# Nanobody mutations against a 4Fe-4S dicluster domain-containing protein

The target is a 4Fe-4S dicluster domain-containing protein from Candidatus Bathyarchaeota archaeon.

Target sequence: MRITVDLNKCIGCGACELACSQKNDGAFRISKARIRVDKGPETILRDKKFAVYVCHQCENAPCILSCPQGALFKDSTTGIVKVDEDKCIGCSLCVQACPYNAIWIDALKGKAFKCQICDQVQPPCVNICPRNALSIGGGE

Starting nanobody, numbered sequentially along the chain like the target: QVQLVESGGGLVQAGGSLRLSCAASGFDFDIEAVAWYRQAPGKEREWVAAIGFEGNPIKYADSVKGRFTISRDNAKNTVYLQMNSLKPEDTAVYYCYVEARFQYWGQGTQVTVSA

Folding the sequences together gives this model.
Amino acid sequence: MRITVDLNKCIGCGACELACSQKNDGAFRISKARIRVDKGPETILRDKKFAVYVCHQCENAPCILSCPQGALFKDSTTGIVKVDEDKCIGCSLCVQACPYNAIWIDALKGKAFKCQICDQVQPPCVNICPRNALSIGGGE
Amino acid sequence: QVQLVESGGGLVQAGGSLRLSCAASGFDFDIEAVAWYRQAPGKEREWVAAIGFEGNPIKYADSVKGRFTISRDNAKNTVYLQMNSLKPEDTAVYYCYVEARFQYWGQGTQVTVSA
């Protein structure tokens, strides 16, 4: 189970970033978003393909395997990959291990954070997308 | 292109002081939180201090509270780490970190504290 992206529908507007950061961190800031849209000049100018970075909820999660503190784990009930902030030391090894570039370090907390699907409760990124490019889909 | 450049490291005796600087280019520094990290030989990177984009909040790791002071000068696009009462265990490469749309690390500056 994960946030699934249809890049053919995405218009690169960034509404999902702001909705995510507002719900999860109370601030309209890209640096707090757990889904991010790359709108680089070449993407805008050529074929309108945008990159969207959001956790794939991997079966054999490289972020879990890389964490020396055991701070990344799968929730036993939902299977969602989560961060235990009490164990996390902010070393960034999970950031380097993620093949989808979908884990970040909160500079103020010194802790890793990522999409956790809003515990499957009305993810605002899905609800706000004007093109319906985002949905809750099957896992990887 | 975003660049972060740390400076101010060096060799110092225990009890001494150093001031590290992190200068940024290629983005607007005043809208992002900035953190200092350090990595001692054979250890994982360790978060040390952070400062919010308007100068607040300011946070420190317990190991450095009362000895280190983080500050920022947004007009100069620079963040500072004043390190006082240095101990040999503060020996590490110190990195500046900014999280924006992407995660940016500087190349680091070496701090060595001799007994």

Every structure and binding effect described here is computed by a model; none has been measured, and none should be read as an experimental finding.

## Pro57Leu

Pro57 sits in CDR2, where it rests against the target's Leu108. The mutation replaces it with leucine, another hydrophobic residue but a longer one.

Pro57Leu appears strongly detrimental to binding, so the starting design remains the current lead. The model finds no placement it trusts for the mutant, leaving no new contacts to read. The longer side chain may crowd Leu108.

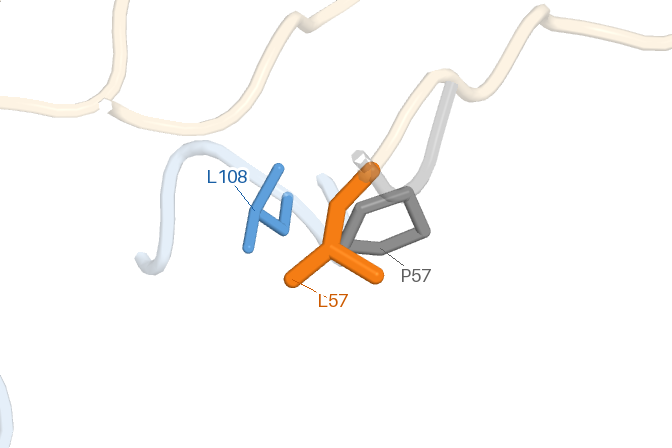
Close-up of Pro57Leu, with the old side chain in gray, the new one in orange and the target's Leu108 in blue. The close-ups each come from a single predicted structure, whose polar contacts are dashed; the text follows the consensus of the predictions, so the two can differ.

## Ala33Ser + Tyr97Lys

Ala33, in CDR1, lies against the target's Leu108. Tyr97, in CDR3, packs on Ile105 and Ala107, and its side chain hydrogen-bonds to the backbone of Ile105. This mutant makes the first residue polar and swaps the second's aromatic ring for a charged chain.

With the current lead as the baseline, Ala33Ser + Tyr97Lys is predicted to lower affinity sharply, and the lead is unchanged. Neither new residue can be placed reliably. Losing the tyrosine ring is a plausible cause, but the pair is not separated here.

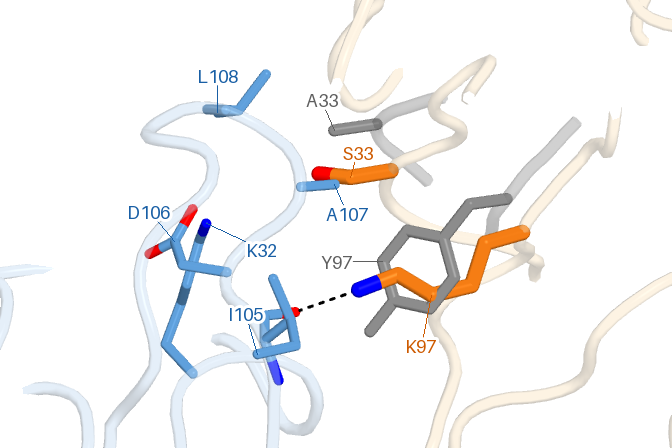
Close-up of Tyr97Lys and Ala33Ser, with the target's Lys32, Ile105, Asp106, Ala107 and Leu108.

## Ala50Ile + Ile51Met

Both positions are in CDR2. Ala50 packs against the target's Leu108, while Ile51 only grazes it. The mutant puts a larger, branched side chain at 50 and a flexible one at 51.

Predicted binding strength for the Ala50Ile + Ile51Met variant seems far lower than for the current lead, which stays in place. The modelled complex is too uncertain to show what either residue does. Added bulk near Leu108 may be the problem, though the two mutations cannot be told apart.

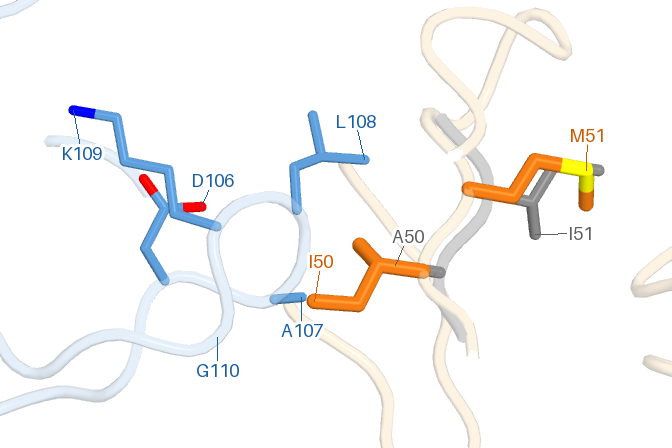
Close-up of Ala50Ile and Ile51Met laid onto the earlier design's pose, with the target's Asp106, Ala107, Leu108, Lys109 and Gly110.

## Ala33Leu

Here Ala33 changes alone. Its small methyl group packs on the target's Leu108, and leucine offers a larger hydrophobic surface at the same spot.

The Ala33Leu mutant's affinity for the target is estimated to be far lower than that of the current lead, so alanine stays. No dependable binding arrangement emerges. Leucine suits a greasy neighbor in principle, so size, rather than polarity, is the likelier objection.

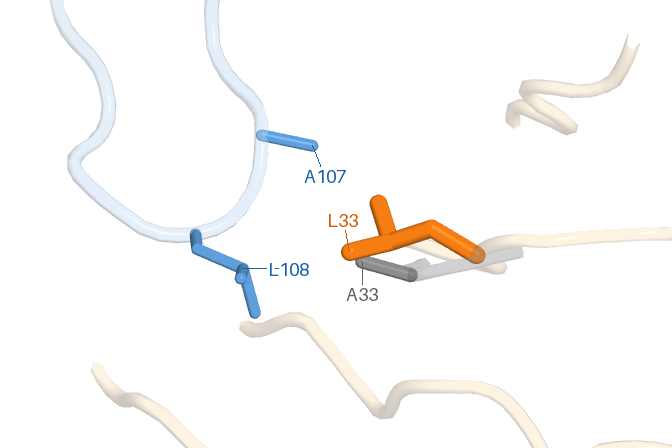
Close-up of Ala33Leu, with the target's Ala107 and Leu108.

## Gly52Phe + Phe53Tyr

These CDR2 neighbors each make only glancing contact: Gly52 with the target's Leu108, and Phe53 with its Arg29. The mutant adds a large ring at 52 and a hydroxyl to the existing ring at 53.

Here's what Gly52Phe + Phe53Tyr does to this binder: it lowers predicted affinity by a wide margin, and the lead does not move. The model cannot settle on how the mutant docks. A bulky ring in place of glycine may not fit, but the result belongs to the pair.

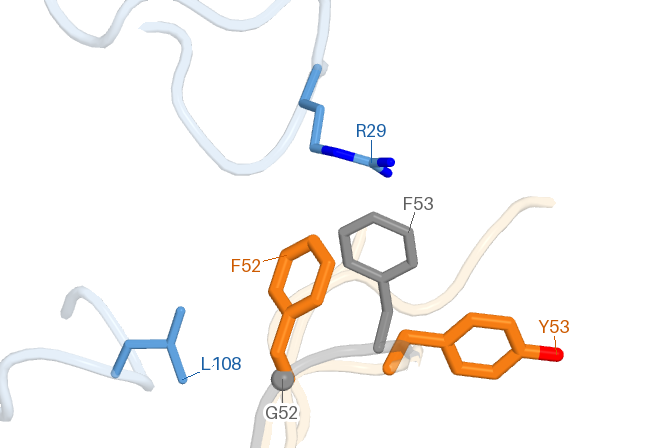
Close-up of Gly52Phe and Phe53Tyr laid onto the earlier design's pose, with the target's Arg29 and Leu108.

## Ile31Met + Ala50Phe

Ile31, in CDR1, has no steady contact with the target. Ala50 packs on the target's Leu108. The mutant exchanges one hydrophobic residue for another at 31 and places an aromatic ring at 50.

So here's the deal with the Ile31Met + Ala50Phe variant: it is predicted to bind the target far worse, and the current lead holds. Its contacts cannot be read with any confidence. Phenylalanine is much larger than alanine, so crowding at 50 is a reasonable suspicion, not an isolated cause.

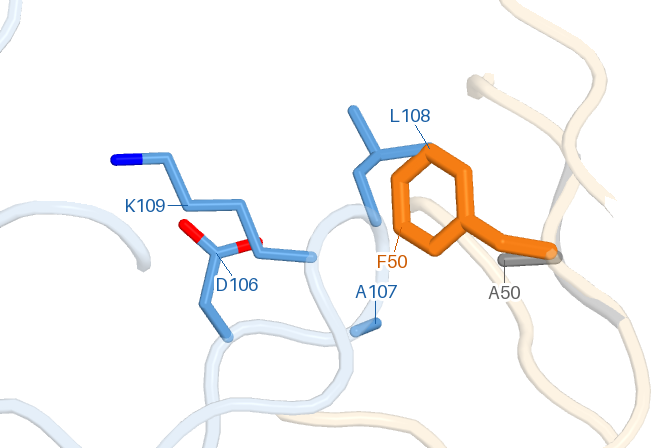
Close-up of Ala50Phe laid onto the earlier design's pose, with the target's Asp106, Ala107, Leu108 and Lys109.

## Glu99Met

Glu99, in CDR3, makes only slight contact with the target's Ser31, Ile105, Asp106, Ala107 and Phe113. The mutation trades its negative charge for a neutral, flexible side chain.

Glu99Met appears beneficial to binding, and it becomes the current lead. Met99 now packs on the target's Arg36, Trp104 and Phe113. Elsewhere, the binder's Tyr37 gains a hydrogen bond to the backbone of Gly90, while Gln103 loses one to the backbone of Ile103. Removing a negative charge near the target's Asp106 probably helps.

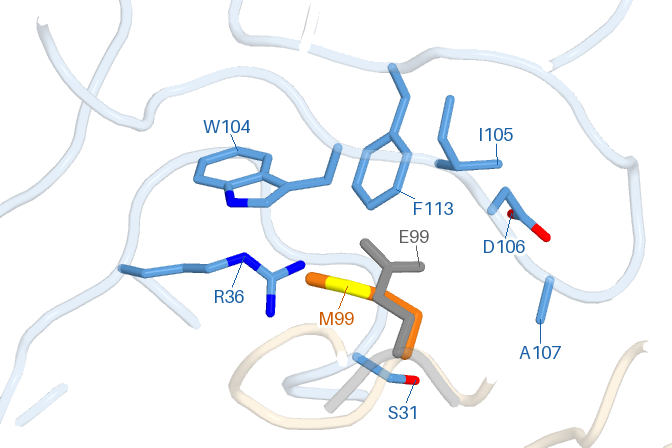
Close-up of Glu99Met, with the target's Ser31, Arg36, Trp104, Ile105, Asp106, Ala107 and Phe113.

## Glu32Tyr + Ile51Phe + Pro57Met

With Met99 in place, Glu32 in CDR1 forms a salt bridge with the target's Arg29. Ile51 grazes Leu108, and Pro57 packs on it. All three change together.

With the current lead as the baseline, Glu32Tyr + Ile51Phe + Pro57Met is predicted to lower affinity sharply, so none is carried forward. Tyr32 merely skims Ser31 and Phe51 finds no steady partner, though Met57 still packs on Leu108. Glu54 picks up a salt bridge with Arg29 and Lys59 reaches Leu108, but Ala33 loses Leu108 and Met99 loses Phe113. Neutral tyrosine cannot replace Glu32's charge pairing, which may contribute.

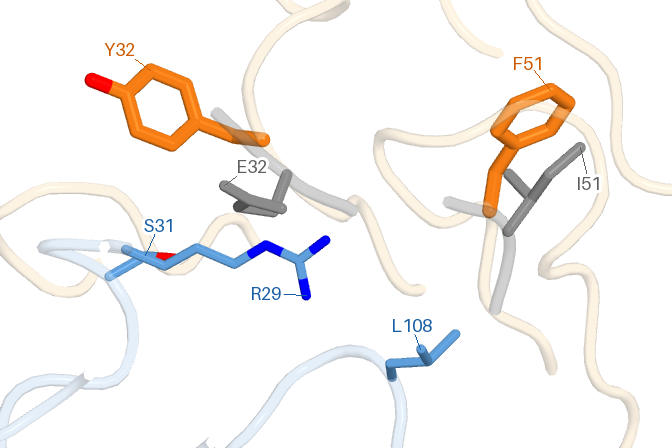
Close-up of Glu32Tyr and Ile51Phe, with the target's Arg29, Ser31 and Leu108.

## Ile31Thr + Asn56Gly + Met99Gln

Ile31 in CDR1 and Asn56 in CDR2 have no steady target contacts. Met99 packs on the target's Arg36, Trp104 and Phe113. The mutant makes 31 and 99 polar and removes the side chain at 56.

Predicted binding strength for the Ile31Thr + Asn56Gly + Met99Gln variant seems higher than for the current lead, and all three mutations are kept. Gln99 hydrogen-bonds to Arg36 and to the backbone of Ser31, while packing on Ser31, Trp104 and Phe113. Thr31's own backbone bonds to Arg29; Gly56 remains without contact. Gln103 regains its bond to the backbone of Ile103 and packs on Val95, and Lys59 packs on Leu108, while Ala33's contact there weakens. The polar amide at 99 may help, but the trio shares the gain.

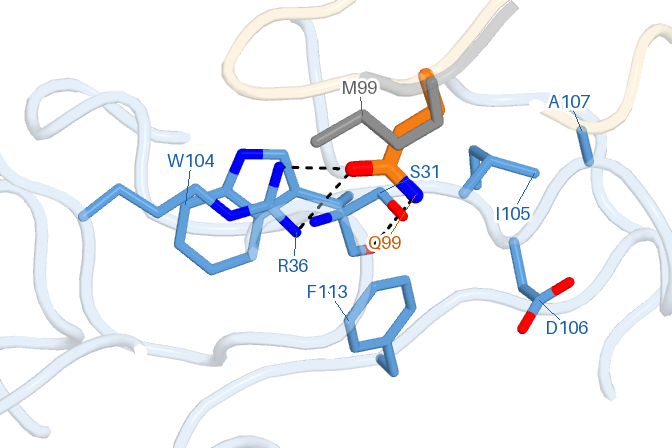
Close-up of Met99Gln, with the target's Ser31, Arg36, Trp104, Ile105, Asp106, Ala107 and Phe113.

## Gln99Leu + Gln103Tyr

Both residues are in CDR3. Gln99 has the contacts just described. Gln103 packs on the target's Val95 and Trp104 and hydrogen-bonds to the backbones of Ile103 and Ile105. The mutant replaces both amides, one with an aliphatic chain and one with an aromatic ring.

The Gln99Leu + Gln103Tyr mutant's affinity for the target is estimated to be close to that of the current lead, which is retained. Leu99 packs on Arg36, Trp104 and Phe113; Tyr103 keeps only Val95. Hydrophobic packing at 99 may offset the lost hydrogen bonds.

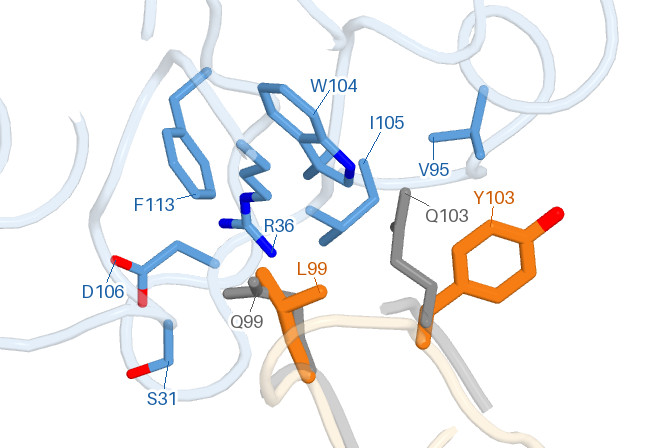
Close-up of Gln99Leu and Gln103Tyr, with the target's Ser31, Arg36, Val95, Trp104, Ile105, Asp106 and Phe113.

## Ala50Leu + Phe53His

Ala50 packs on the target's Leu108, and Phe53 now packs on its Arg29. The mutant enlarges the first residue and gives the second a smaller, more polar ring.

Here's what Ala50Leu + Phe53His does to this binder: it lowers predicted affinity by a large margin, so both original residues stay. The model offers no reliable view of the altered contacts. Extra bulk at 50 could be responsible, but histidine's share is unknown.

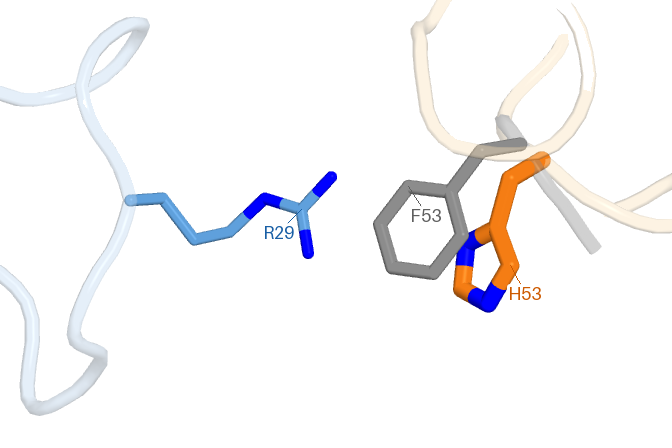
Close-up of Phe53His laid onto the earlier design's pose, with the target's Arg29.

## Ala35Gln

Ala35, in CDR1, packs against the target's Ala107. Glutamine is both longer and polar.

So here's the deal with the Ala35Gln variant: it is predicted to bind the target far worse, and the current lead keeps alanine. The docked position is unresolved. Where two small alanines meet, a longer side chain probably has too little room.

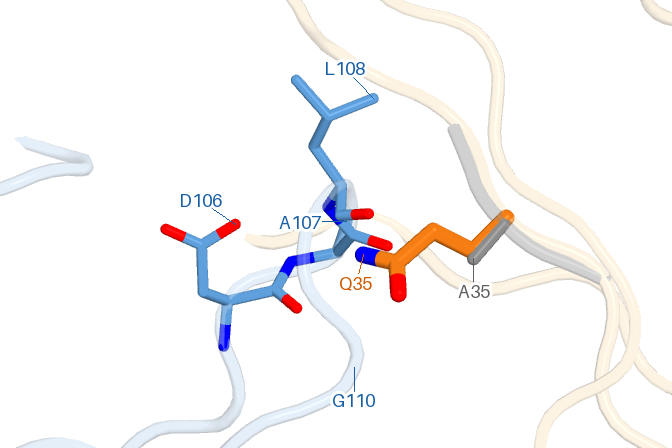
Close-up of Ala35Gln laid onto the earlier design's pose, with the target's Asp106, Ala107, Leu108 and Gly110.

## Ala33Met + Gln99Asp + Gln103Met

In the current lead, Ala33 lightly touches the target's Ala107 and Leu108, while Gln99 and Gln103 provide the CDR3 hydrogen bonds described earlier. The mutant lengthens 33, puts a negative charge at 99 and removes the amide at 103.

Ala33Met + Gln99Asp + Gln103Met appears detrimental to binding, so the lead stands. Met33 packs on Leu108, Asp99 forms a salt bridge with Arg36 and packs on Ser31, and Met103 packs on Val95 and Trp104. Yet hydrogen bonds from Glu32 to Ser31, Tyr37 to Gly90's backbone, and Ala100's backbone to Arg36 disappear. Those losses may outweigh the new salt bridge.

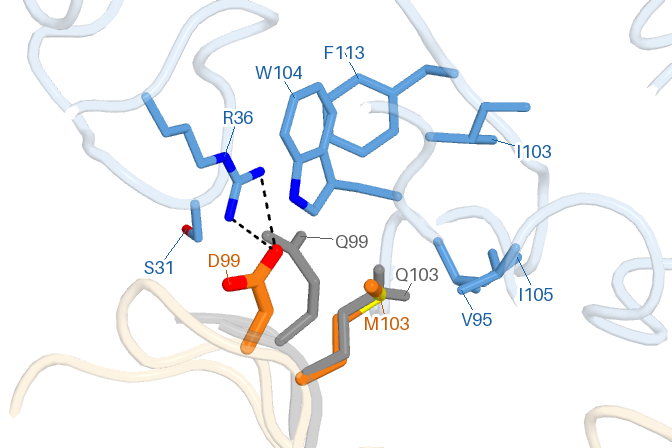
Close-up of Gln99Asp and Gln103Met, with the target's Ser31, Arg36, Val95, Ile103, Trp104, Ile105 and Phe113.

## Glu32Lys + Ala100Gln

Glu32 hydrogen-bonds to the target's Ser31. Ala100, in CDR3, uses its own backbone to bond to Arg36. The mutant reverses the charge at 32 and lengthens the side chain at 100.

With the current lead as the baseline, Glu32Lys + Ala100Gln is predicted to lower affinity sharply, and neither mutation is adopted. No trustworthy contacts can be assigned. Lysine would bring positive charge near Arg29, a likely source of repulsion, though Ala100Gln may also matter.

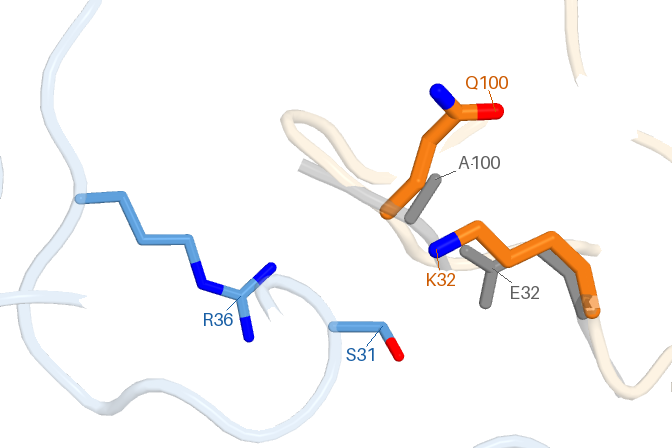
Close-up of Ala100Gln and Glu32Lys laid onto the earlier design's pose, with the target's Ser31 and Arg36.

## Glu32Gln + Ala35Leu + Arg101Tyr

Glu32 bonds to the target's Ser31, and Ala35 packs on Ala107. Arg101, in CDR3, forms a salt bridge with Glu17, packs on Ile30 and hydrogen-bonds to Val37's backbone; its own backbone bonds to Arg36. It also lies near the like-charged Lys39.

Predicted binding strength for the Glu32Gln + Ala35Leu + Arg101Tyr variant seems far lower than for the current lead, which is unchanged. The interface cannot be modelled with confidence. Tyrosine cannot replace arginine's salt bridge with Glu17, but the three effects remain entangled.

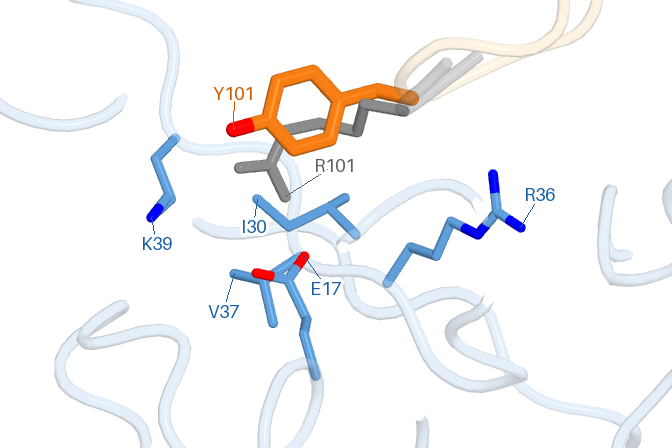
Close-up of Arg101Tyr laid onto the earlier design's pose, with the target's Glu17, Ile30, Arg36, Val37 and Lys39.

## Thr31Glu

Thr31 contacts the target's Arg29 through its own backbone. The mutation introduces a negative charge close to that arginine.

The Thr31Glu mutant's affinity for the target is estimated to be close to that of the current lead, so threonine is retained. Glu31 only brushes Arg29, with no salt bridge. This slight contact may explain why the added charge brings no clear gain.

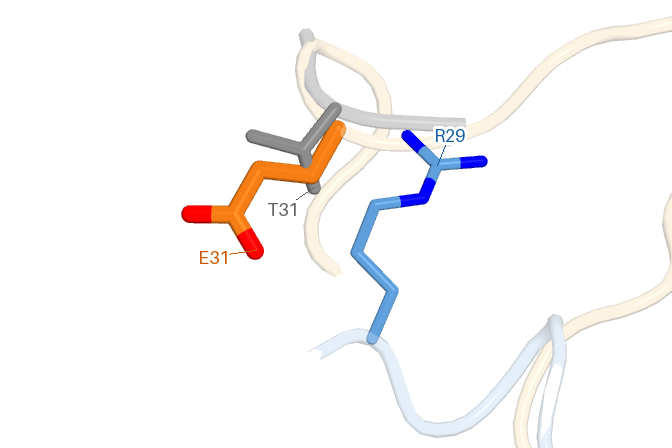
Close-up of Thr31Glu, with the target's Arg29.

## Ile51Val + Tyr97Asp

Ile51 skims the target's Leu108. Tyr97 packs on Ile105 and Ala107 and hydrogen-bonds to Ile105's backbone. The mutant trims 51 slightly and replaces the ring at 97 with a short, negatively charged side chain.

Here's what Ile51Val + Tyr97Asp does to this binder: it lowers predicted affinity by a large margin, leaving the lead as it was. Val51 keeps the same light touch, but Asp97 has no steady contact. Arg101 and Gln103 gain some contacts nearby, while Tyr37 loses its bond to Gly90. The missing tyrosine contacts are the likelier cause, though the mutations were not separated.

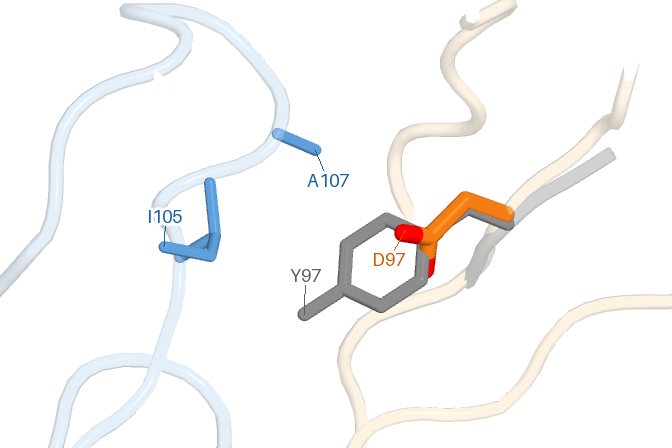
Close-up of Tyr97Asp, with the target's Ile105 and Ala107.

## Phe53Tyr + Phe102Tyr

The binder's Phe53 packs on the target's Arg29. Phe102, in CDR3, packs on the target's Asp38 and Tyr53. Each mutation keeps the aromatic ring and adds a hydroxyl.

So here's the deal with the Phe53Tyr + Phe102Tyr variant: it is predicted to bind the target better, and both mutations enter the lead. The binder's Tyr53 still packs on Arg29. Tyr102 hydrogen-bonds to Asp38 and packs on it, but leaves the target's Tyr53. Gln99 gains a bond to Ile105's backbone while losing its packing on Trp104 and Phe113. The new hydroxyl at 102 plausibly helps through Asp38, though the gain belongs to the pair.

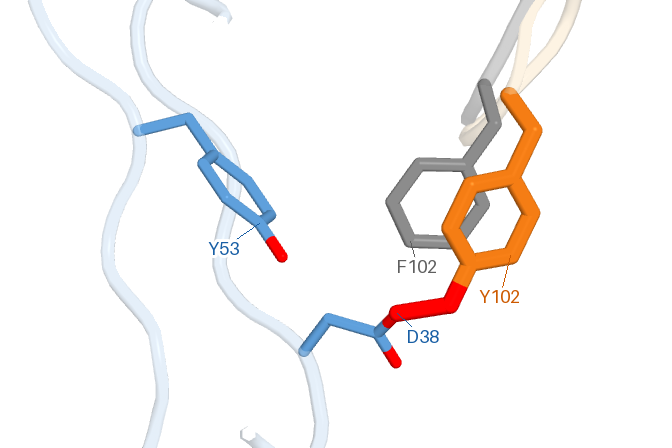
Close-up of Phe102Tyr, with the target's Asp38 and Tyr53.

## The final design

The last mutant is the overall best. It carries Ile31Thr, Phe53Tyr, Asn56Gly, Glu99Gln and Phe102Tyr relative to the start, and is predicted to bind far better than the starting design, with a confidently modelled interface.

Final nanobody sequence: QVQLVESGGGLVQAGGSLRLSCAASGFDFDTEAVAWYRQAPGKEREWVAAIGYEGGPIKYADSVKGRFTISRDNAKNTVYLQMNSLKPEDTAVYYCYVQARYQYWGQGTQVTVSA

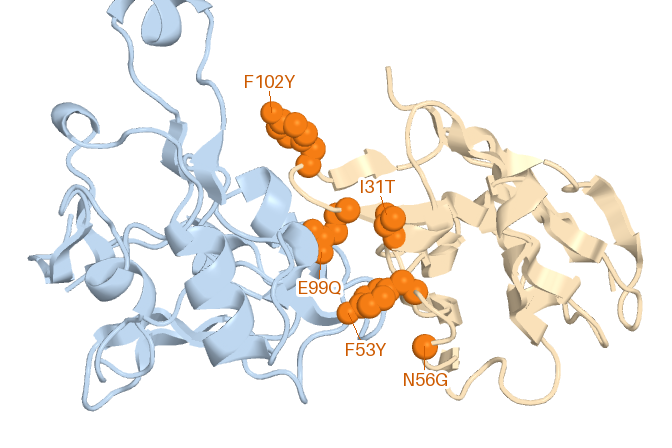
The whole final complex, with the target in pale blue, the binder in pale orange and the side chains that differ from the start as orange spheres.

## What this target wants from a binder

The predictions favor small, close-fitting residues around the target's Ala107 and Leu108. Ala33 and Ala35 are the best supported, since Ala33Leu and Ala35Gln each fail alone. Ala50 looks similar: isoleucine, phenylalanine and leucine all accompany large losses, but always with a second mutation. Pro57 also merits keeping, as leucine fails there by itself.

In CDR3, Tyr97 supplies an aromatic surface and a hydrogen bond at Ile105. Lysine and aspartate both accompany severe losses, though neither was tested alone. Position 99 favors a neutral side chain: methionine improves on glutamate by itself, glutamine sits in the best design, and leucine holds level alongside Gln103Tyr. Aspartate appears only in a weaker triple mutant, despite its salt bridge with Arg36.

Charge matters at the edges. Arg101 pairs with Glu17, and Glu32 with Arg29; replacing either coincides with large losses, but only in combinations. Tyrosine at 102 suits Asp38, and an aromatic residue at 53 can cover Arg29, with the benefit of their hydroxyls still shared. Position 31 is more forgiving, accepting threonine or glutamate about equally.

Overall, the predictions favor keeping the alanine surface small, retaining Tyr97, and matching charges at Glu17 and Arg29. They advise against extra bulk facing Leu108 and acidic side chains at 99. Testing Ala50, Glu32 and Arg101 one at a time would settle the largest remaining doubts within the model.